The target is cell division protein ZapB from Clostridiaceae.

Target sequence: MIKVCEKEKLIEELQKVKHRIQILDMIEERLLKMRELAVKAAEYELSKLERDEIGRSIQQLQQEIMLLEKENTEVQ

Starting antibody Fv, numbered sequentially along each chain: VH: EVQLVESGGGLVQPGGSLRLSCAASGFDIEDFHMHWVRQAPGKGLEWVAYIDPSGDKTDYADSVKGRFTISADTSKNTAYLQMNSLRAEDTAVYYCSRFLIDPTLLEDGFYWGQGTLVTVSS VL: DIQMTQSPSSLSASVGDRVTITCRASQAIDDRLAWYQQKPGKAPKLLIYAASNLQSGVPSRFSGSGSGTDFTLTISSLQPEDFATYYCQSLTRRTTFGQGTKVEIK

Predicted complex (target, then binder):
């Protein structure tokens, strides 16, 4: 009788954990992209506009990570 | 519209000098590497020199080092190639070119001028 | 410096043939390679950038592949307007070109 309610609570908690894992995966993807761009900036002898584009892309990725970190906190 | 227009080619005797110009429009040369590439009659393409105007950085093919000087005037949006101590083997069409090192970062990355002929002959 | 070794230096083919041209870099350059077509009296025309990306306005019969040191340009069905000389180029600060491949009518 009470076991159905406990099962529903456990399913809800599992879905919260799955959502947090999805957010962390999205953060990791962006960190890996930022690393790729940083390696290009250090190793390729790029033009000014190419370096500026990398800077803009890294800045955008940082903003996206900040928003994802905020969302992850709110799920908790 | 992006355009590159070379000028300054002509006939010159061995040991002489010429200055080539590459006038750019539709973009700021400070944002890109600018290149000179030459092609001797009936031969392949040979890179000559590059300049990064933003850092005042240059480099040259070994065949022209010490004789040629690349420069840029960003206020005129023009690149130059000063060619000294010219030799018969420098006879070629000289192209000005703009290309990207990583063209996946930006669109519209490749342009060539029409070329200017330099003939070194006695 | 990076040497670009292009092969063959020339080939003869018929309209409708599949044509393959190769380019080898002396050092790894990731995908930083371009392919050009050049006809007599004209500046080179970009076909492929970053090894495999088709330039806008270039027919889909052209394709590029490869990464690192070994690169291939393929023309899937040769057309009369494709008889030209083809060059590969390293997209590096000290850029270099292959020696060219002249594609002639058989």
């Amino acid at each position: 009788m009470i076991k159905v309610c406990e099962k529903e609570k456990l399913i809800e908690e599992l879905q919260k954990v799955k959502h947090r894992i999805q957010i962390l995966d999205m953060i990791e993807e962006r960190l890996l992209k930022m690393r790729e761009l940083a390696v290009k900036a250090a190793e390729y002898e790029l033009s000014k506009l190419e370096r500026d584009e990398i800077g803009r892309s890294i800045q955008q990725l940082q903003q996206e990570i900040m928003l994802l970190e905020k969302e992850n906190t709110e799920v908790q | 519209e992006v355009q590159l227009v070379e000028s300054g080619g002509g006939l010159v005797q061995p040991g002489g000098s010429l200055r080539l110009s590459c006038a750019a429009s539709g973009f700021d040369i400070e944002d890109f590497h600018m290149h000179w590439v030459r092609q001797a009659p009936g031969k392949g393409l040979e890179w000559v020199a590059y300049i990064d105007p933003s850092g005042d950085k240059t480099d040259y093919a070994d065949s022209v080092k010490g004789r040629f000087t690349i420069s840029a005037d960003t206020s005129k949006n023009t690149a130059y190639l000063q060619m000294n101590s010219l030799r018969a083997e420098d006879t070629a069409v000289y192209y000005c070119s703009r290309f990207l090192i990583d063209p996946t970062l930006l669109e519209d990355g490749f342009y060539w001028g029409q070329g200017t002929l330099v003939t070194v002959s006695s | 410096d990076i040497q670009m070794t292009q092969s063959p230096s020339s080939l003869s083919a018929s309209v409708g043939d599949r044509v393959t041209i190769t380019c080898r870099a002396s050092q790894a350059i990731d995908d930083r390679l371009a392919w050009y077509q050049q006809k007599p009296g004209k500046a080179p025309k970009l076909l492929i950038y970053a090894a495999s990306n088709l330039q806008s306005g270039v027919p889909s019969r052209f394709s590029g592949s490869g990464s690192g040191t070994d690169f291939t340009l393929t023309i899937s069905s040769l057309q009369p307007e494709d008889f030209a000389t083809y060059y590969c180029q390293s997209l590096t600060r000290r850029t270099t070109f292959g020696q060219g491949t002249k594609v002639e009518i058989k």

Every structure and binding outcome here is a computed prediction, and nothing was measured.

## Design 1

What do heavy-chain Asp31Glu and Leu105Tyr do to the starting design, the first parent?

Prediction: They destabilize the complex. In the parent, Asp31 forms a salt bridge with target Lys48, and Leu105 rests against target Glu50 and Ile54. The larger replacements may fit poorly, but the variant cannot be placed reliably.

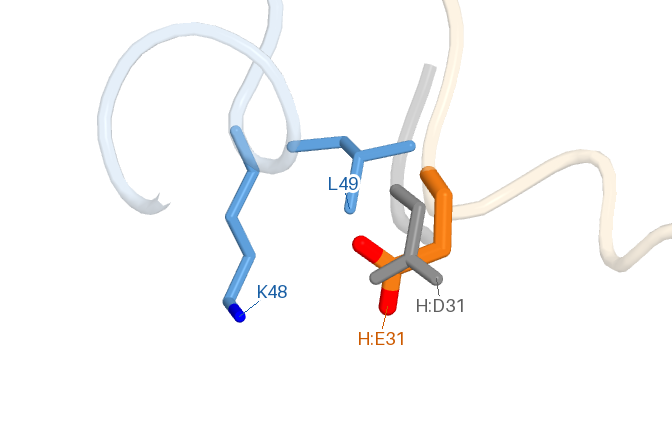
Heavy-chain Asp31Glu, with the old side chain gray, the new one orange, and target Lys48 and Leu49 blue. Only one of the repeated predictions is pictured each time, with dashes for its possible hydrogen bonds; only those that persist from model to model count as bonds in the text.

## Design 2

How does heavy-chain Asp102Lys fare?

Prediction: This change is expected to destabilize the complex. Asp102 pairs with target Lys40, so lysine probably turns attraction into repulsion, though its position is uncertain.

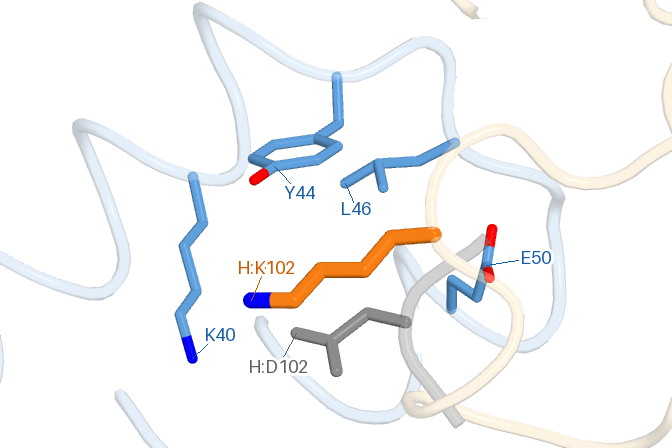
Heavy-chain Asp102Lys with target Lys40, Tyr44 and Glu50.

## Design 3

What follows from heavy-chain Leu100Val and Leu105Pro?

Prediction: The modelled complex is destabilized. Both leucines touch target Glu50, and Leu105 also reaches target Ile54. Shorter side chains may lose that packing, and proline may bend the loop, but no dependable structure confirms either idea.

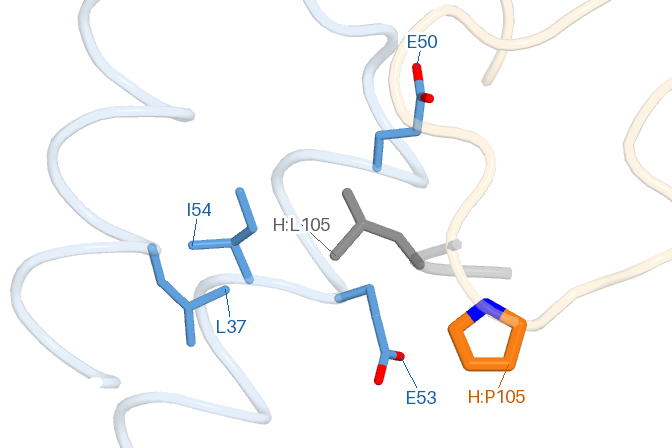
Heavy-chain Leu105Pro laid onto the parent's pose, with target Glu50, Glu53 and Ile54.

## Design 4

What happens with heavy-chain Gly55Glu and Asp102Tyr?

Prediction: Together they stabilize the complex, and this design becomes the parent. Glu55 forms a salt bridge with target Arg51, where glycine had no steady contact. Tyr102 gives up the salt bridge to target Lys40 but still lies against Lys40 and Tyr44, keeps the backbone hydrogen bond to Glu50, and now reaches Ile54. The new charge pair and the broader packing could both contribute.

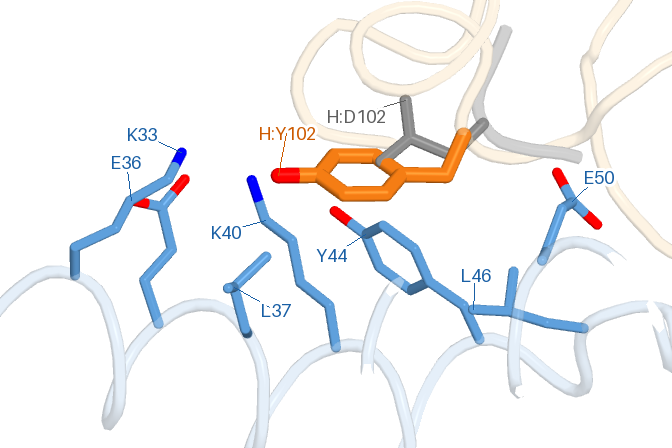
Heavy-chain Asp102Tyr with target Leu37, Lys40, Tyr44 and Glu50.

## Design 5

What is the effect of heavy-chain Leu106Ile?

Prediction: Stability is about unchanged, and the parent stays. Isoleucine keeps the contacts with target Leu49 and Glu53 and adds Glu50, while heavy-chain Ser54 loses its hydrogen bond to target Arg51. Gain and loss may cancel.

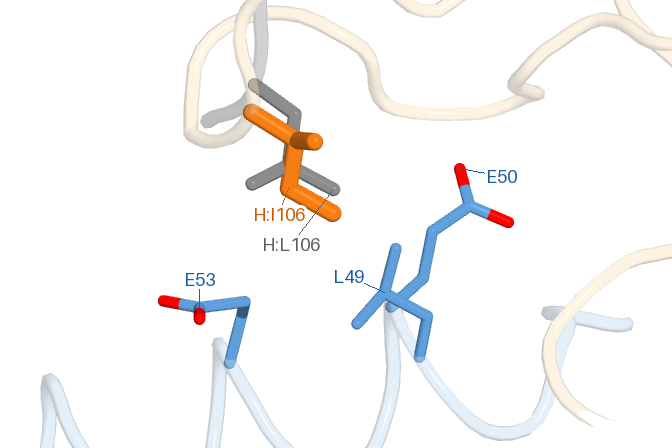
Heavy-chain Leu106Ile with target Leu49, Glu50 and Glu53.

## Design 6

How do heavy-chain Glu55Gln and light-chain Arg32Asp affect the complex?

Prediction: They destabilize it. Gln55 still touches target Arg51 but cannot form the salt bridge. Asp32 stays against target Tyr44 and adds a hydrogen bond to it, and heavy-chain Lys57 gains a salt bridge to target Glu45. The lost charge pair may outweigh these gains, though neither change is tested alone.

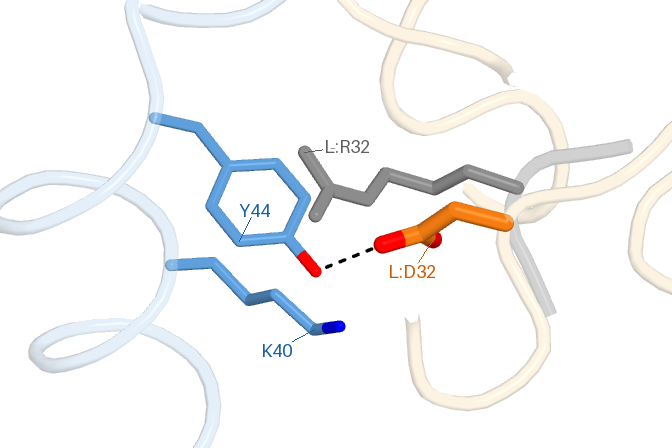
Light-chain Arg32Asp with target Lys40 and Tyr44.

## Design 7

What about heavy-chain His33Phe and Tyr102Phe?

Prediction: The pair is expected to destabilize the complex. In the parent, His33 meets target Leu46 and Ser47, and Tyr102 meets target Lys40, Tyr44 and Ile54. Both changes keep a ring while removing polar atoms, but without a reliable placement the cause remains open.

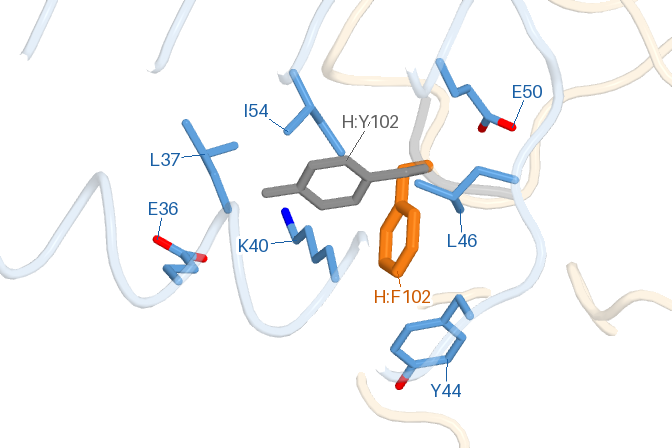
Heavy-chain Tyr102Phe with target Lys40, Tyr44 and Ile54.

## Design 8

Where do heavy-chain Asp31Val and Ser54Arg lead?

Prediction: The complex is strongly destabilized. Valine cannot keep Asp31's salt bridge to target Lys48. Ser54 touches that lysine and hydrogen-bonds to target Arg51, so arginine would sit near two positive charges. Repulsion is plausible, although the new contacts are unresolved.

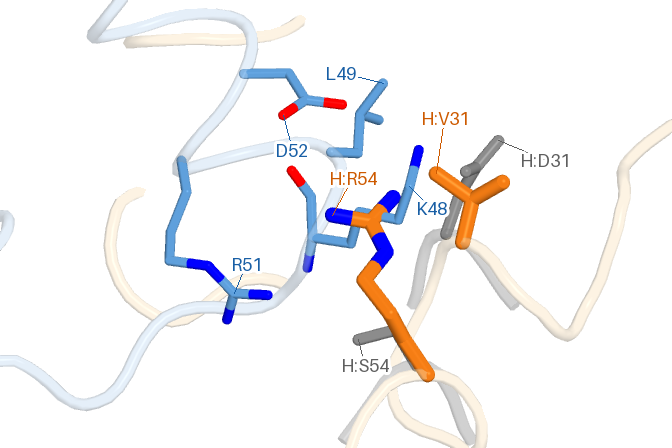
Heavy-chain Asp31Val and Ser54Arg laid onto the parent's pose, with target Lys48, Leu49 and Arg51.

## Design 9

What comes of heavy-chain Phe32Ile with light-chain Arg93Thr?

Prediction: These changes stabilize the complex, and both carry forward. Ile32 rests on target Leu49, as phenylalanine did. Thr93 replaces a salt bridge to target Glu45 with a hydrogen bond. In the heavy chain, Asp31 gains a backbone hydrogen bond with target Lys48, while Asp52 loses a salt bridge to target Arg51. These trades do not clearly explain the gain.

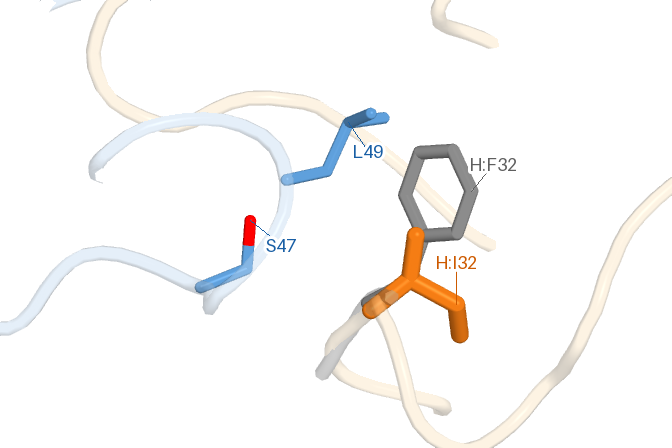
Heavy-chain Phe32Ile with target Ser47 and Leu49.

## Design 10

What does heavy-chain Leu100Pro do?

Prediction: It stabilizes the modelled complex and joins the parent. Proline only grazes target Glu50, which leucine packed against. However, heavy-chain Asp31 gains a backbone hydrogen bond to target Ser47, and heavy-chain Lys57 pairs with target Glu45. Proline may act indirectly, by holding its loop in a favorable shape.

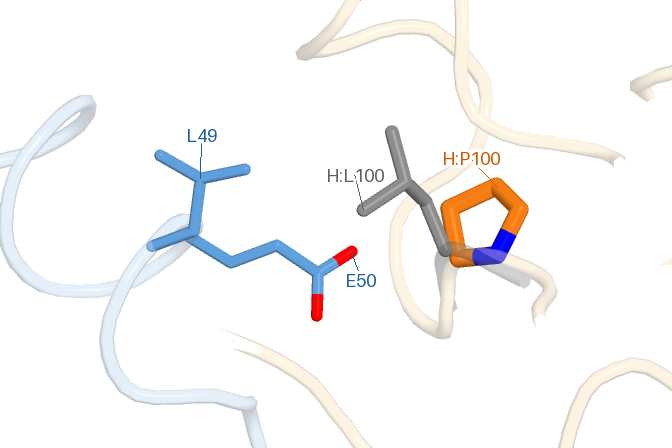
Heavy-chain Leu100Pro with target Leu49 and Glu50.

## Design 11

How do heavy-chain His33Asn and Leu105Glu fare?

Prediction: A large destabilization is expected. His33 touches target Ser47, and Leu105 lies against target Glu50, Glu53 and Ile54. Glutamate would bring negative charge close to two acidic residues, but the variant's placement is uncertain, and losing the histidine ring may also matter.

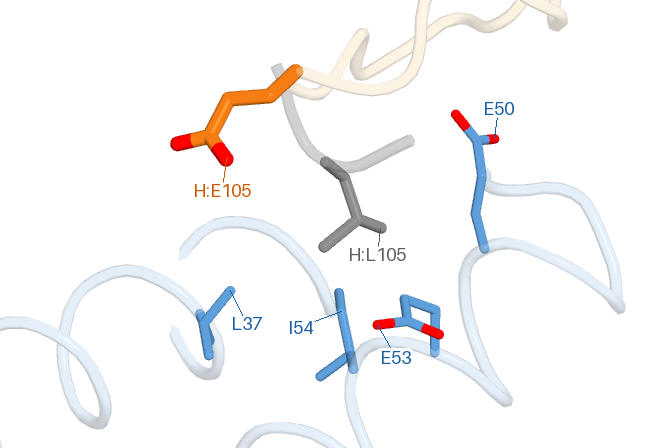
Heavy-chain Leu105Glu laid onto the parent's pose, with target Glu50, Glu53 and Ile54.

## Design 12

What happens with heavy-chain Asp31Asn and light-chain Asp30Ile?

Prediction: They greatly destabilize the complex. Asn31 keeps the backbone hydrogen bonds with target Lys48 and Leu49 but loses the one to Ser47 and the salt bridge to Lys48. Ile30 loses aspartate's salt bridge to target Lys40 and hydrogen bond to target Tyr44, which also loses contact with heavy-chain Tyr102. Removing acidic partners from both lysines is a likely cause.

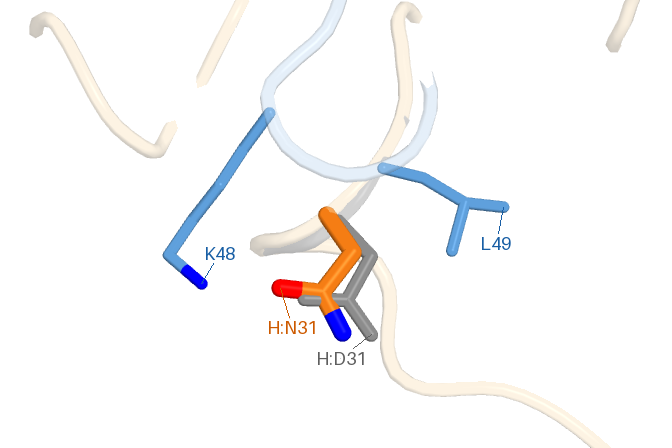
Heavy-chain Asp31Asn with target Lys48 and Leu49.

## Design 13

What follows from heavy-chain Tyr102Asn and light-chain Asp30Asn?

Prediction: The computed complex is sharply destabilized. Asn102 retains contact with target Tyr44 and Glu50 but no longer reaches Leu37, Lys40 or Ile54. Asn30 keeps the hydrogen bond to target Tyr44 without the salt bridge to Lys40, and heavy-chain Lys57 loses its pairing with target Glu45. Lost packing and lost charge pairs may both contribute.

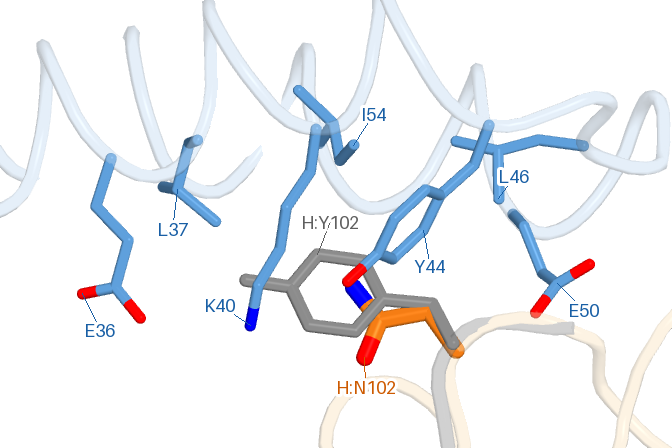
Heavy-chain Tyr102Asn with target Leu37, Lys40, Tyr44 and Ile54.

## Design 14

What if heavy-chain Tyr102Asp alone restores the starting residue?

Prediction: The reversal destabilizes the complex. Aspartate regains its salt bridge to target Lys40 but loses Leu37 and Ile54. Light-chain Asp30 no longer pairs with that lysine, heavy-chain Lys57 loses its bridge to target Glu45, and heavy-chain Leu106 leaves target Glu53. This single change suggests that broad packing is worth more here than a salt bridge.

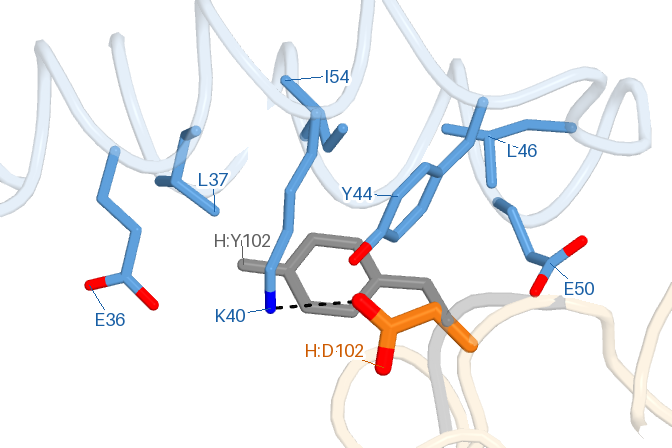
Heavy-chain Tyr102Asp with target Leu37, Lys40, Tyr44 and Ile54.

## Design 15

What is the effect of heavy-chain Asp52Tyr and Leu106Ser?

Prediction: They are expected to destabilize the complex. Where aspartate made only glancing contacts, Tyr52 touches target Ser47 and hydrogen-bonds to the backbone of Lys48. Serine surrenders nearly all of Leu106's packing on target Leu49, Glu50 and Glu53. Heavy-chain Asp31 also loses its salt bridge to target Lys48, so either site could be responsible.

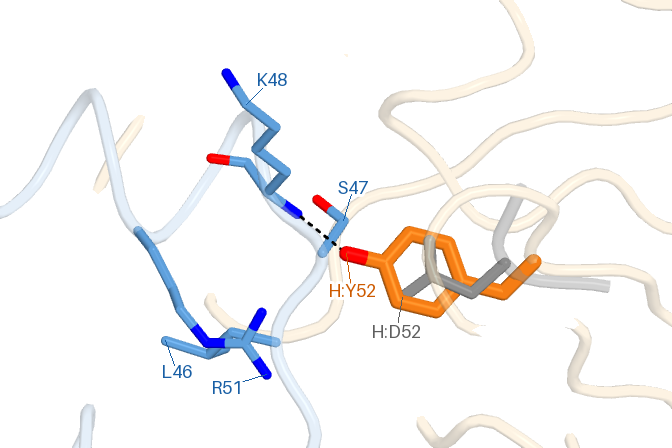
Heavy-chain Asp52Tyr with target Leu46, Ser47, Lys48 and Arg51.

## Design 16

How does heavy-chain Tyr102Asp fare alongside light-chain Thr93Arg?

Prediction: The combination destabilizes the complex. Asp102 and Arg93 recover salt bridges to target Lys40 and Glu45, respectively. The losses of Design 14 recur, including packing on target Leu37 and Ile54, and arginine apparently does not compensate.

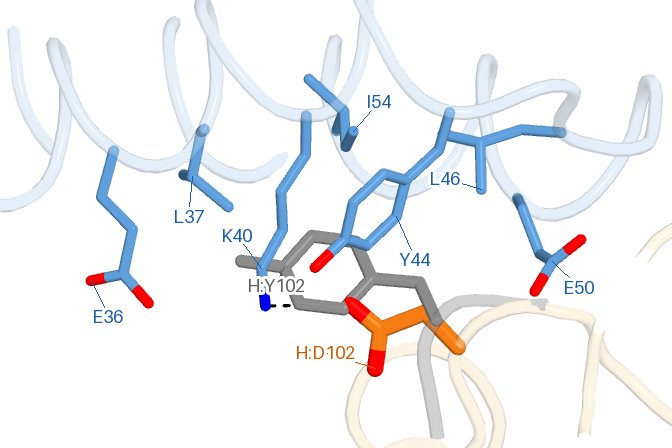
Heavy-chain Tyr102Asp with target Leu37, Lys40, Glu50 and Ile54.

## What the predictions favor

Design 10 is the best overall: VH: EVQLVESGGGLVQPGGSLRLSCAASGFDIEDIHMHWVRQAPGKGLEWVAYIDPSEDKTDYADSVKGRFTISADTSKNTAYLQMNSLRAEDTAVYYCSRFPIYPTLLEDGFYWGQGTLVTVSS VL: DIQMTQSPSSLSASVGDRVTITCRASQAIDDRLAWYQQKPGKAPKLLIYAASNLQSGVPSRFSGSGSGTDFTLTISSLQPEDFATYYCQSLTTRTTFGQGTKVEIK

It carries heavy-chain Phe32Ile, Gly55Glu, Leu100Pro and Asp102Tyr with light-chain Arg93Thr. Together they are predicted to stabilize the complex greatly relative to the start, with moderate confidence in the modelled interface.

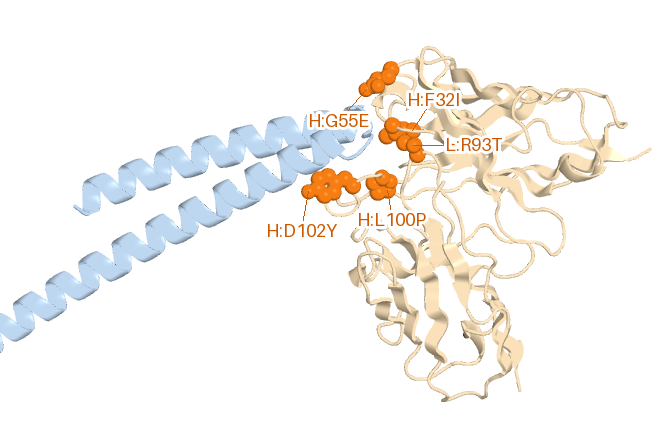
The final complex, with the target pale blue, the binder pale orange and the changed side chains as orange spheres.

The predictions favor acidic partners for the target's basic residues: heavy-chain Asp31 for Lys48, heavy-chain Glu55 for Arg51, and light-chain Asp30 for Lys40. They also favor nonpolar packing by heavy-chain Leu105 and Leu106 along the target helix from Leu49 to Ile54, with isoleucine tolerated at 106. Most of this evidence comes from paired changes, as does the support for heavy-chain Ile32 and His33 and light-chain Thr93.

Single changes support two heavy-chain choices: tyrosine at 102, spanning target Leu37, Lys40, Tyr44 and Ile54, and proline at 100, probably for loop shape.

The predictions argue against neutralizing the three acidic partners and, in the heavy chain, against positive charge at 54 or 102, negative charge at 105, and small polar side chains at 102 or 106.